Mutating an antibody against a succinyl-transferase hexapeptide repeat

The starting design is an antibody Fv whose heavy chain (HC) and light chain (LC) both rest on a bacterial target, the hexapeptide repeat of succinyl-transferase. All structures and outcomes here are computed predictions, and none is a laboratory measurement.

Target: MFHEAEPGCHKADHGIKYKVSHTGRNIHIGKNVFINSGCSFQDQGGIYIGDNTLIGHRVVLATLDHDLNPYDRHLLCAPIHIGNRVWIGAGAIITRGVTIGDGAVIAAGAVVTKDVEENTIVGGVPAKFIKKIENVEPIEKK

Starting design: VH: EVQLVESGGGLIQPGGSLRLSCAASGLTLSKHYMSWVRQAPGKGLEWVSVLLNPSLILYAGSVKGRFTISRDNSKNTLYLQMNSLRAEDTAVYYCARLDEDSGMDVWGQGTTVTVSS VL: DIQMTQSPSSLSASVGDRVTITCRASQSVYNLLNWYQQKPGKAPKLLIYAADKLQSGVPSRFSGSGSGTDFTLTISSLQPEDFATYYCQQTFSPPPGTFGPGTKVDIK

Predicted complex (target, then binder):
């Protein structure tokens, strides 16, 4: 169910979220996370988003689905884990049980149906490996 | 031997409905991504629908709301329910396995749908 | 939506010729580009995936190259059995699987 209620993110409103629909309070967001407008987080299975992660417009995080057997349609549920410093492009769909490693980039419009290795770029439908991000160094804060 | 065999094509009037079947042997449909692709007479290939996992099904805009992909695991058969058929839906319809790392690597021989007055 | 074009739309060539077919995407699809061969009356066959990777069982005279928006399928020495239509397909952006319009290869 989508509902335009008050924003779910506090203390980081600028750039955090404009409007995000979700069904409950099973969304766990780290520090300095930016979530753009129009996202849909289906959080019954648990959604975990690490620090410094950027999420583009209209991203879907779906922790639930149903068996396709018309005689045995039961709910399938598994968490989504998004690491630190991840960039999720606009319109991407992340499906149940997926873990996205730290520093990964999900290209716009990708449909991610399996785990994504840290510091890689994936894209497409279904999402496939594009390249490894090399020479990743933490940026020192002053 | 891996095989996909489509059936259920035929001649139908505009506004009618048909259900296409794709029976698989040598592979278990529930473990694979599956797709429907069509080809109008003398024309190129057009993607129709893809089944990626139990809750994630995508459709081409031209068929969305009219066509429904489904699967019966006990019969190892993929279906395409086509409603509100139009003349532009006339084509050979192929089912294909979509390999997660490459592309559509296993194809059926197709079944012909003709929508005509 | 990403639009795909192919050039030429058709060609005639002799056995032994080097044949080059191009595919262009309206925006970058990175390396997520496949090539298919379709002979008359038959289902398509996957030749190349990820722009330059040869599918198992495909003869080595077929090769693919390119990235981003411009892609090429090359047949190094055309054989009589290569008479077919060739389609590119981008797999990067939804709706999934946009195909190019095809290039028909006729043998002289």
């Amino acid at each position: 169910m989508f509902h335009e209620a008050e924003p779910g993110c506090h203390k980081a409103d600028h750039g955090i979220k404009y409007k995000v629909s979700h069904t409950g309070r099973n969304i766990h967001i780290g520090k300095n996370v930016f979530i753009n407008s129009g996202c849909s987080f289906q959080d019954q299975g648990g959604i975990y988003i690490g620090d410094n992660t950027l999420i583009g417009h209209r991203v879907v995080l779906a922790t639930l689905d149903h068996d396709l057997n018309p005689y045995d349609r039961h709910l399938l549920c598994a968490p989504i884990h998004i690491g630190n410093r991840v960039w999720i492009g606009a319109g991407a769909i992340i499906t149940r049980g997926v873990t996205i490693g730290d520093g990964a980039v999900i290209a716009a419009g990708a449909v991610v149906t399996k785990d994504v290795e840290e510091n890689t770029i994936v894209g497409g439908v279904p999402a496939k490996f594009i390249k490894k991000i090399e020479n990743v160094e933490p940026i020192e804060k002053k | 031997e891996v095989q996909l065999v489509e059936s259920g094509g035929g001649l139908i009037q505009p506004g009618g409905s048909l259900r296409l079947s794709c029976a698989a042997s040598g592979l278990t449909l529930s473990k694979h991504y599956m797709s429907w692709v069509r080809q109008a007479p003398g024309k190129g290939l057009e993607w129709v629908s893809v089944l990626l996992n139990p809750s994630l099904i995508l459709y081409a805009g031209s068929v969305k709301g009219r066509f429904t992909i489904s699967r019966d695991n006990s019969k190892n058969t993929l279906y395409l329910q086509m409603n509100s058929l139009r003349a532009e839906d006339t084509a050979v319809y192929y089912c294909a396995r979509l390999d997660e790392d490459s592309g559509m690597d296993v194809w059926g021989q197709g079944t012909t749908v003709t929508v005509s007055s | 939506d990403i639009q795909m074009t192919q050039s030429p739309s058709s060609l005639s060539a002799s056995v032994g010729d080097r044949v080059t077919i191009t595919c262009r995407a309206s925006q970058s699809v990175y390396n997520l580009l496949n090539w298919y061969q379709q002979k008359p009356g038959k289902a398509p066959k996957l030749l190349i995936y990820a722009a330059d990777k040869l599918q198992s069982g495909v003869p080595s005279r077929f090769s693919g190259s390119g990235s981003g928006t411009d892609f090429t399928l090359t047949i190094s020495s055309l054989q009589p059995e290569d008479f077919a239509t060739y389609y590119c397909q981008q797999t990067f952006s939804p709706p999934p699987g946009t195909f190019g319009p095809g290039t028909k290869v006729d043998i002289k």

Numbering runs sequentially along each chain, without an antibody scheme. HC Tyr33, Leu52 and Leu98 gather around target Pro126. HC Tyr33 also hydrogen-bonds to target Thr113, and HC Ser55 to target Asp65, while HC Asp101 forms a salt bridge with target Lys114. LC Tyr30 and Leu32 lie against target Ile130, and LC Thr91 shares a backbone hydrogen bond with target Val125. Each mutant is compared with its parent, the best design so far.

Q: Is HC p.Leu52Thr/LC p.Tyr30His predicted to weaken or strengthen the binder's grip?

A: Weaken it, greatly. In the parent, HC Leu52 touches target Val111 and Pro126, and LC Tyr30 touches target Ile130. The mutant cannot be placed reliably. Smaller, more polar side chains probably suit these hydrophobic spots poorly, though neither mutation can be blamed alone.

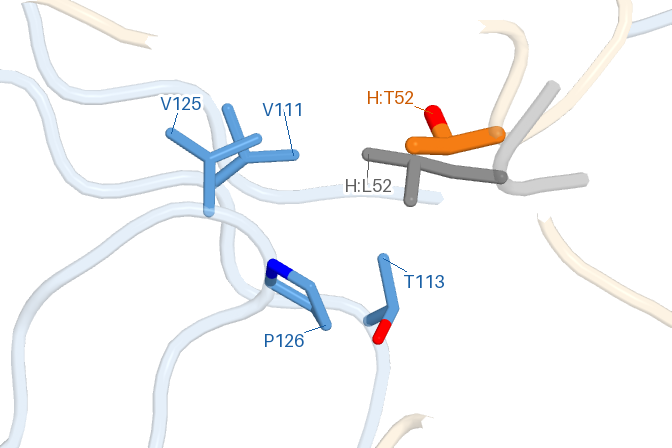
HC p.Leu52Thr is shown with the old side chain gray, the new one orange, and target Val111, Thr113, Val125 and Pro126 blue. Dashes in these pictures mark polar contacts in a single prediction; the text counts only contacts that most of the models share.

Q: Does LC p.Phe92Trp strengthen or weaken the modelled complex?

A: It weakens it sharply. LC Phe92 only grazes target Ala107, Ala108, Gly124 and Val125, yet tryptophan leaves the docking uncertain. Its double ring may be too bulky here.

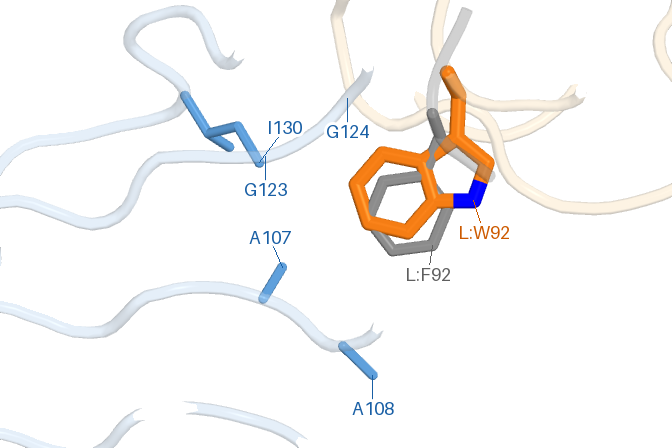
LC p.Phe92Trp appears beside target Ala107, Ala108, Gly123, Gly124 and Ile130.

Q: What's the predicted effect of LC p.Phe92Tyr on binding?

A: Negative, though less so than tryptophan. Again, no dependable pose emerges. Tyrosine adds only a hydroxyl, which suggests that this patch of small, nonpolar target residues tolerates little extra length or polarity.

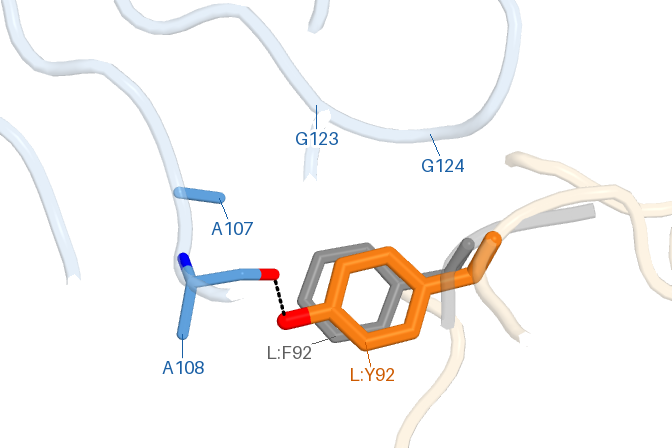
LC p.Phe92Tyr is drawn with target Ala107, Ala108, Gly123 and Gly124.

Q: Is HC p.Ser102His/LC p.Leu32Lys expected to make the binder stickier?

A: No, far less sticky. HC Ser102 brushes target Lys128 in the parent, and LC Leu32 rests on target Gly123, Lys128 and Ile130. A lysine beside target Lys128 could be repelled, but the mutant's placement is uncertain and the histidine may also contribute.

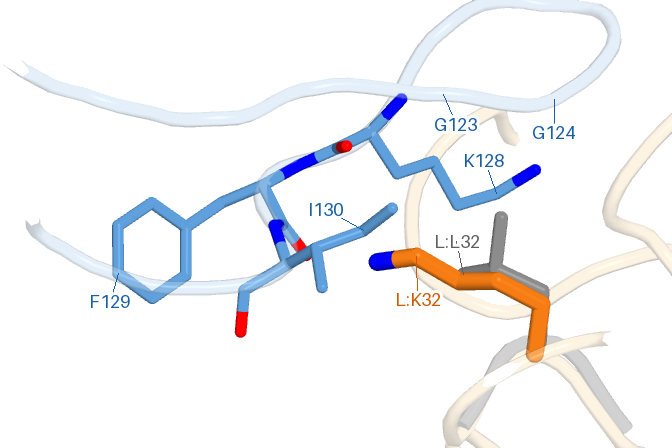
LC p.Leu32Lys is overlaid on the parent's pose near target Gly123, Lys128 and Ile130.

Q: How does the prediction categorise HC p.Leu51His/p.Leu52Met: affinity-enhancing, affinity-reducing or affinity-neutral?

A: Roughly affinity-neutral, so the parent stays. HC residue 51 loses its contact with target Leu68, while HC Met52 keeps target Pro126 and trades Val111 for Val125. HC Asn53 and Pro54 gain contacts with target Asp65 and His66 respectively, and HC Ser102 gains a backbone hydrogen bond to target Lys128. Gains and losses seem to cancel.

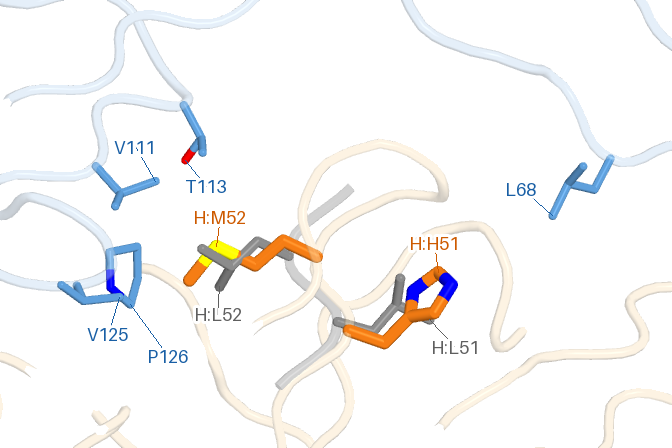
HC p.Leu51His/p.Leu52Met is shown with target Leu68, Val111, Val125 and Pro126.

Q: Does LC p.Leu32Asn/p.Phe92His leave the predicted affinity intact?

A: No, it drops steeply. Two hydrophobic side chains near the target stretch from Gly123 to Ile130 become polar, and the new contacts cannot be read with confidence. Loss of nonpolar cover is a plausible cause.

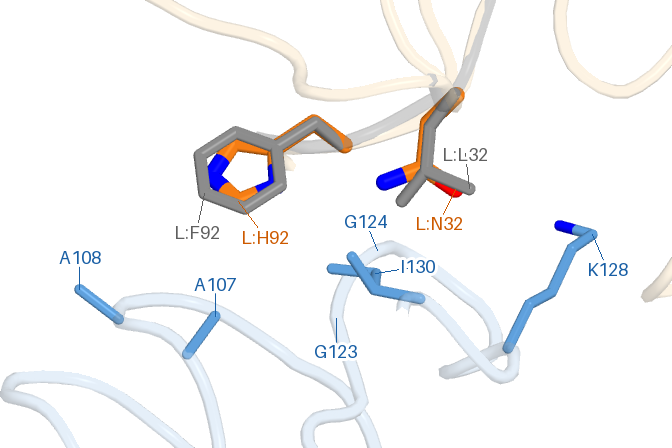
LC p.Leu32Asn/p.Phe92His is overlaid on the parent's pose near target Ala107, Gly123, Lys128 and Ile130.

Q: Does HC p.Ser55Gln/p.Asp101Tyr weaken or strengthen the computed grip?

A: It weakens it greatly, leaving no trustworthy pose. The serine that bonds to target Asp65 gives way to a longer side chain, and the charge that pairs with target Lys114 disappears. Either change could be responsible.

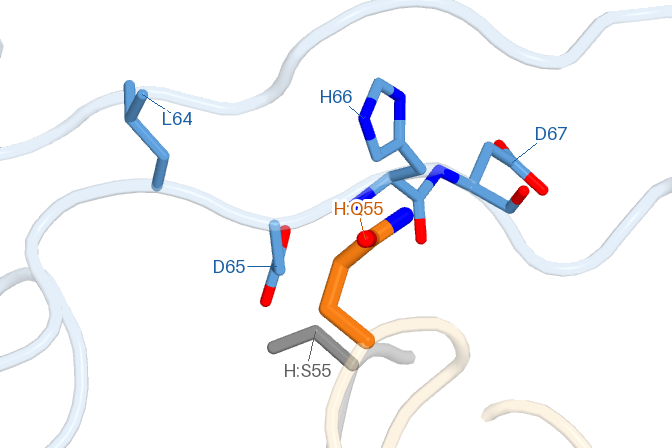
HC p.Ser55Gln is overlaid on the parent's pose beside target Leu64, Asp65, His66 and Asp67.

Q: Does HC p.Ser102Val strengthen or weaken the predicted complex?

A: It weakens it severely, and the binder's position becomes uncertain. HC Ser102 hardly reaches target Lys128, so the contacts do not explain this. Branched valine might disturb the shape of the third HC loop.

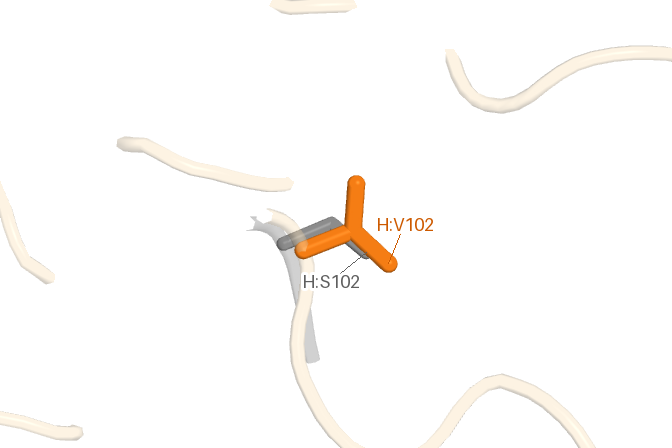
HC p.Ser102Val is shown with no target residue near enough to draw.

Q: What's the expected effect of HC p.Ser55Lys/p.Leu98Phe on binding?

A: Negative, and strongly so. The parent's HC Ser55 bonds to target Asp65 and its HC Leu98 meets target Pro126, whereas the mutant has no reliable placement. Lysine could in principle pair with the aspartate, but either larger side chain may crowd the interface.

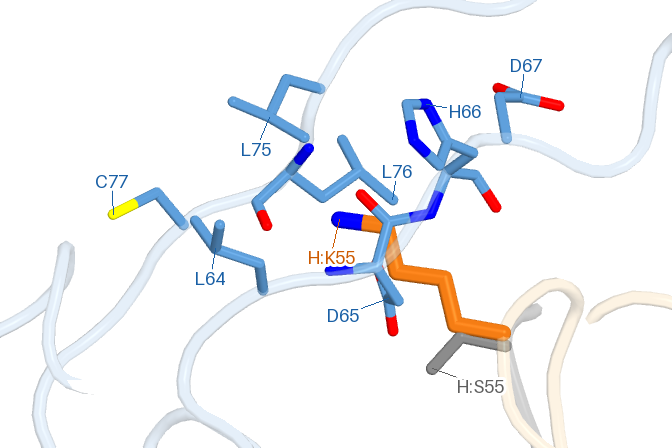
HC p.Ser55Lys is overlaid on the parent's pose near target Leu64 to Asp67 and Leu75 to Cys77.

Q: Is HC p.Leu56Ile/LC p.Thr91Gln predicted to make the binder stickier?

A: Yes, stickier, and this mutant becomes the parent. HC residue 56 shifts from target Val111 to Thr95, while LC Gln91 retains the backbone bond with target Val125. HC Ile57 now meets target Leu68, and HC Asp99 and Glu100 gain backbone hydrogen bonds to target Lys128. The benefit may come from the loops settling differently, and neither mutation can take sole credit.

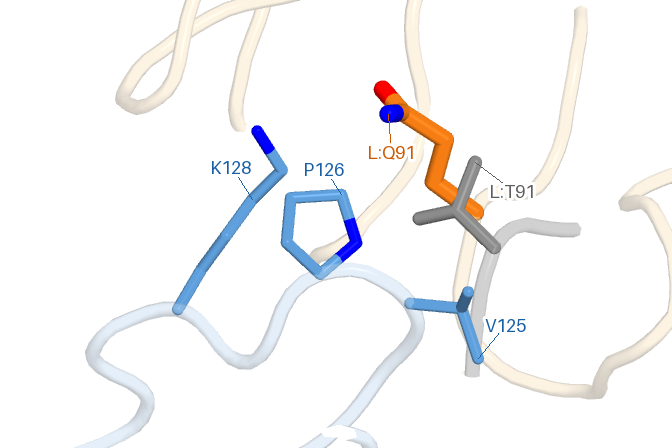
LC p.Thr91Gln appears with target Val125, Pro126 and Lys128.

Q: Is HC p.Asp99Ser/LC p.Leu32Val modelled as affinity-enhancing, affinity-reducing or affinity-neutral?

A: Affinity-reducing. HC Ser99 keeps the backbone bond to target Lys128. LC residue 32 exchanges target Gly123 and Lys128 for Ile130, and LC Phe92 picks up target Gly123. The cost may lie in valine's shorter reach or in removing a negative charge near the target lysine.

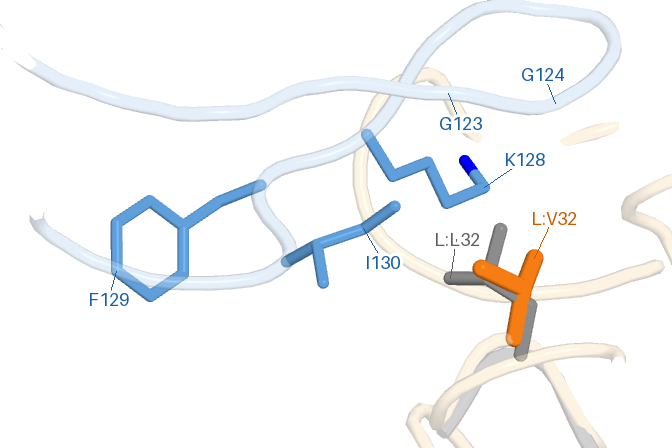
LC p.Leu32Val is drawn with target Gly123, Lys128, Phe129 and Ile130.

Q: Does HC p.Glu100Asp/LC p.Gln91Asp leave the computed affinity intact?

A: Yes, essentially, and the parent is kept. HC Asp100 forms a salt bridge with target Lys114, and LC Asp91 forms one with target Lys128. However, the backbone bond from LC residue 91 to target Val125 goes, as do those from HC residues 99, 100 and 102 to target Lys128. The new charge pairs appear only to offset these losses.

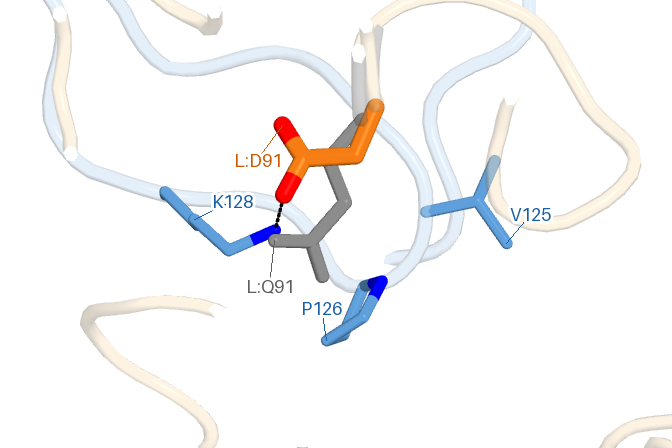
LC p.Gln91Asp is shown beside target Val125, Pro126 and Lys128.

Q: Is HC p.Asn53Lys/LC p.Tyr30Phe expected to weaken or strengthen the grip?

A: Strengthen it, so both mutations are carried forward. HC Asn53 only skims target Asp65, Thr95 and Thr113, whereas lysine lies against that last threonine, despite the nearby positive charge of target Arg96. LC Phe30 still covers target Ile130, and contact with target Leu68 passes from HC Ile57 to HC Pro54. Better packing may outweigh the repulsion, though the two mutations' shares are unknown.

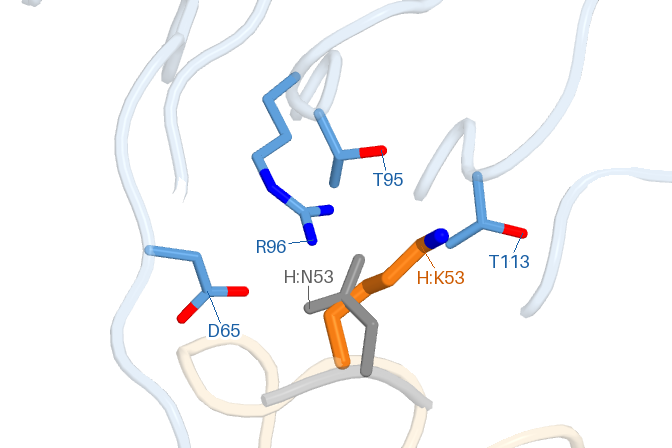
HC p.Asn53Lys appears with target Asp65, Thr95, Arg96 and Thr113.

Q: Does HC p.Lys53Gly strengthen or weaken the modelled complex?

A: It weakens it, so the lysine stays. Glycine removes the like charge near target Arg96 but makes no lasting contact. HC Arg71 also loses target Leu68, and HC Glu100 its backbone bond to target Lys128. New contacts from LC Gln91 to target Lys128 and LC Pro94 to target Gly109 do not compensate. Lysine's packing against target Thr113 probably helps, and glycine may also loosen the loop.

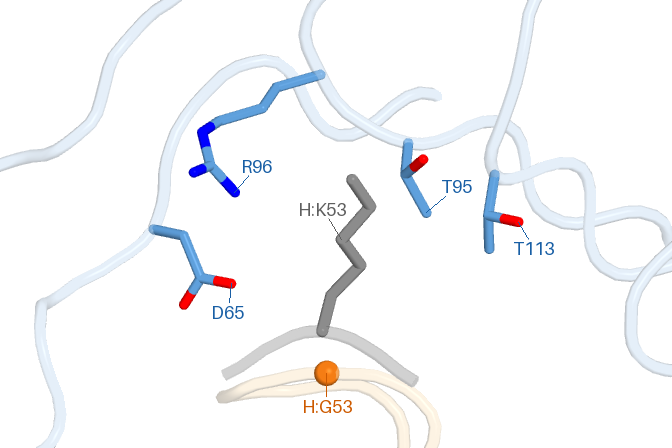
HC p.Lys53Gly is drawn with target Asp65, Thr95, Arg96 and Thr113.

Q: What's the predicted effect of LC p.Gln91Glu on binding?

A: Positive, and the mutation is kept. Glutamate preserves the backbone bond with target Val125 and adds a salt bridge to target Lys128. Its extra length may allow both, where aspartate in the earlier double mutant makes only the bridge. HC Glu100 moves from target Lys128 to Lys114, LC Pro96 replaces HC Leu58 against target Val125, and LC Leu32 loses touch with target Lys128.

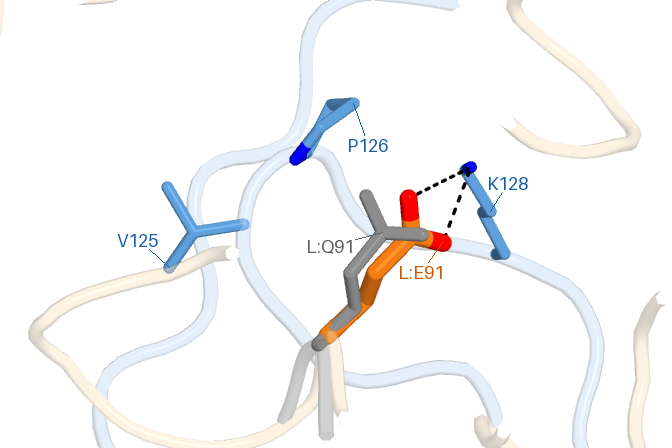
LC p.Gln91Glu is shown with target Val125, Pro126 and Lys128.

The best design overall carries HC p.Asn53Lys/p.Leu56Ile and LC p.Tyr30Phe/p.Thr91Glu. It is predicted to bind far better than the start, with moderate confidence in the modelled interface.

Final design: VH: EVQLVESGGGLIQPGGSLRLSCAASGLTLSKHYMSWVRQAPGKGLEWVSVLLKPSIILYAGSVKGRFTISRDNSKNTLYLQMNSLRAEDTAVYYCARLDEDSGMDVWGQGTTVTVSS VL: DIQMTQSPSSLSASVGDRVTITCRASQSVFNLLNWYQQKPGKAPKLLIYAADKLQSGVPSRFSGSGSGTDFTLTISSLQPEDFATYYCQQEFSPPPGTFGPGTKVDIK

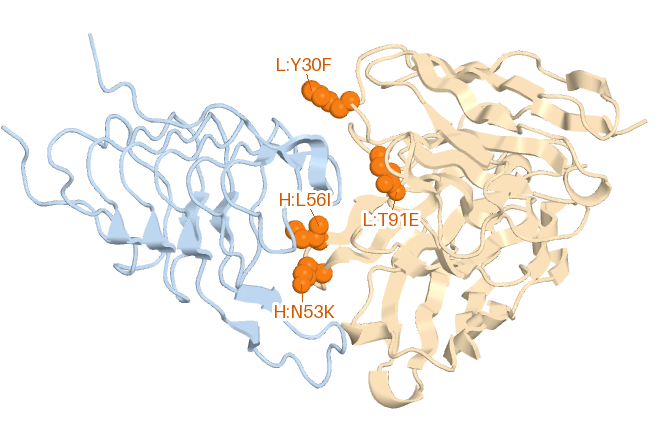
The whole final complex shows the target in pale blue, the binder in pale orange, and side chains that differ from the start as orange spheres.

Q: What does this target want from a binder?

A: The predictions favor hydrophobic cover flanked by acidic partners for two target lysines. HC Tyr33, Leu52 and Leu98 cover target Pro126, LC Phe30 and Leu32 cover target Ile130, and LC Phe92 fits against target Ala107 and Gly123. HC Asp101 pairs with target Lys114, and LC Glu91 pairs with target Lys128 while holding its backbone bond to target Val125. In the second HC loop, they favor a long side chain at 53 against target Thr113 and a small hydrogen-bonding serine at 55 for target Asp65, with nonpolar neighbors on target Leu68 and Thr95.

They disfavor enlarging LC Phe92, valine at HC 102 and glycine at HC 53. Paired mutations also argue, less directly, against polar or shorter residues at LC 32 and long ones at HC 55, and suggest little gain from salt bridges that cost backbone hydrogen bonds.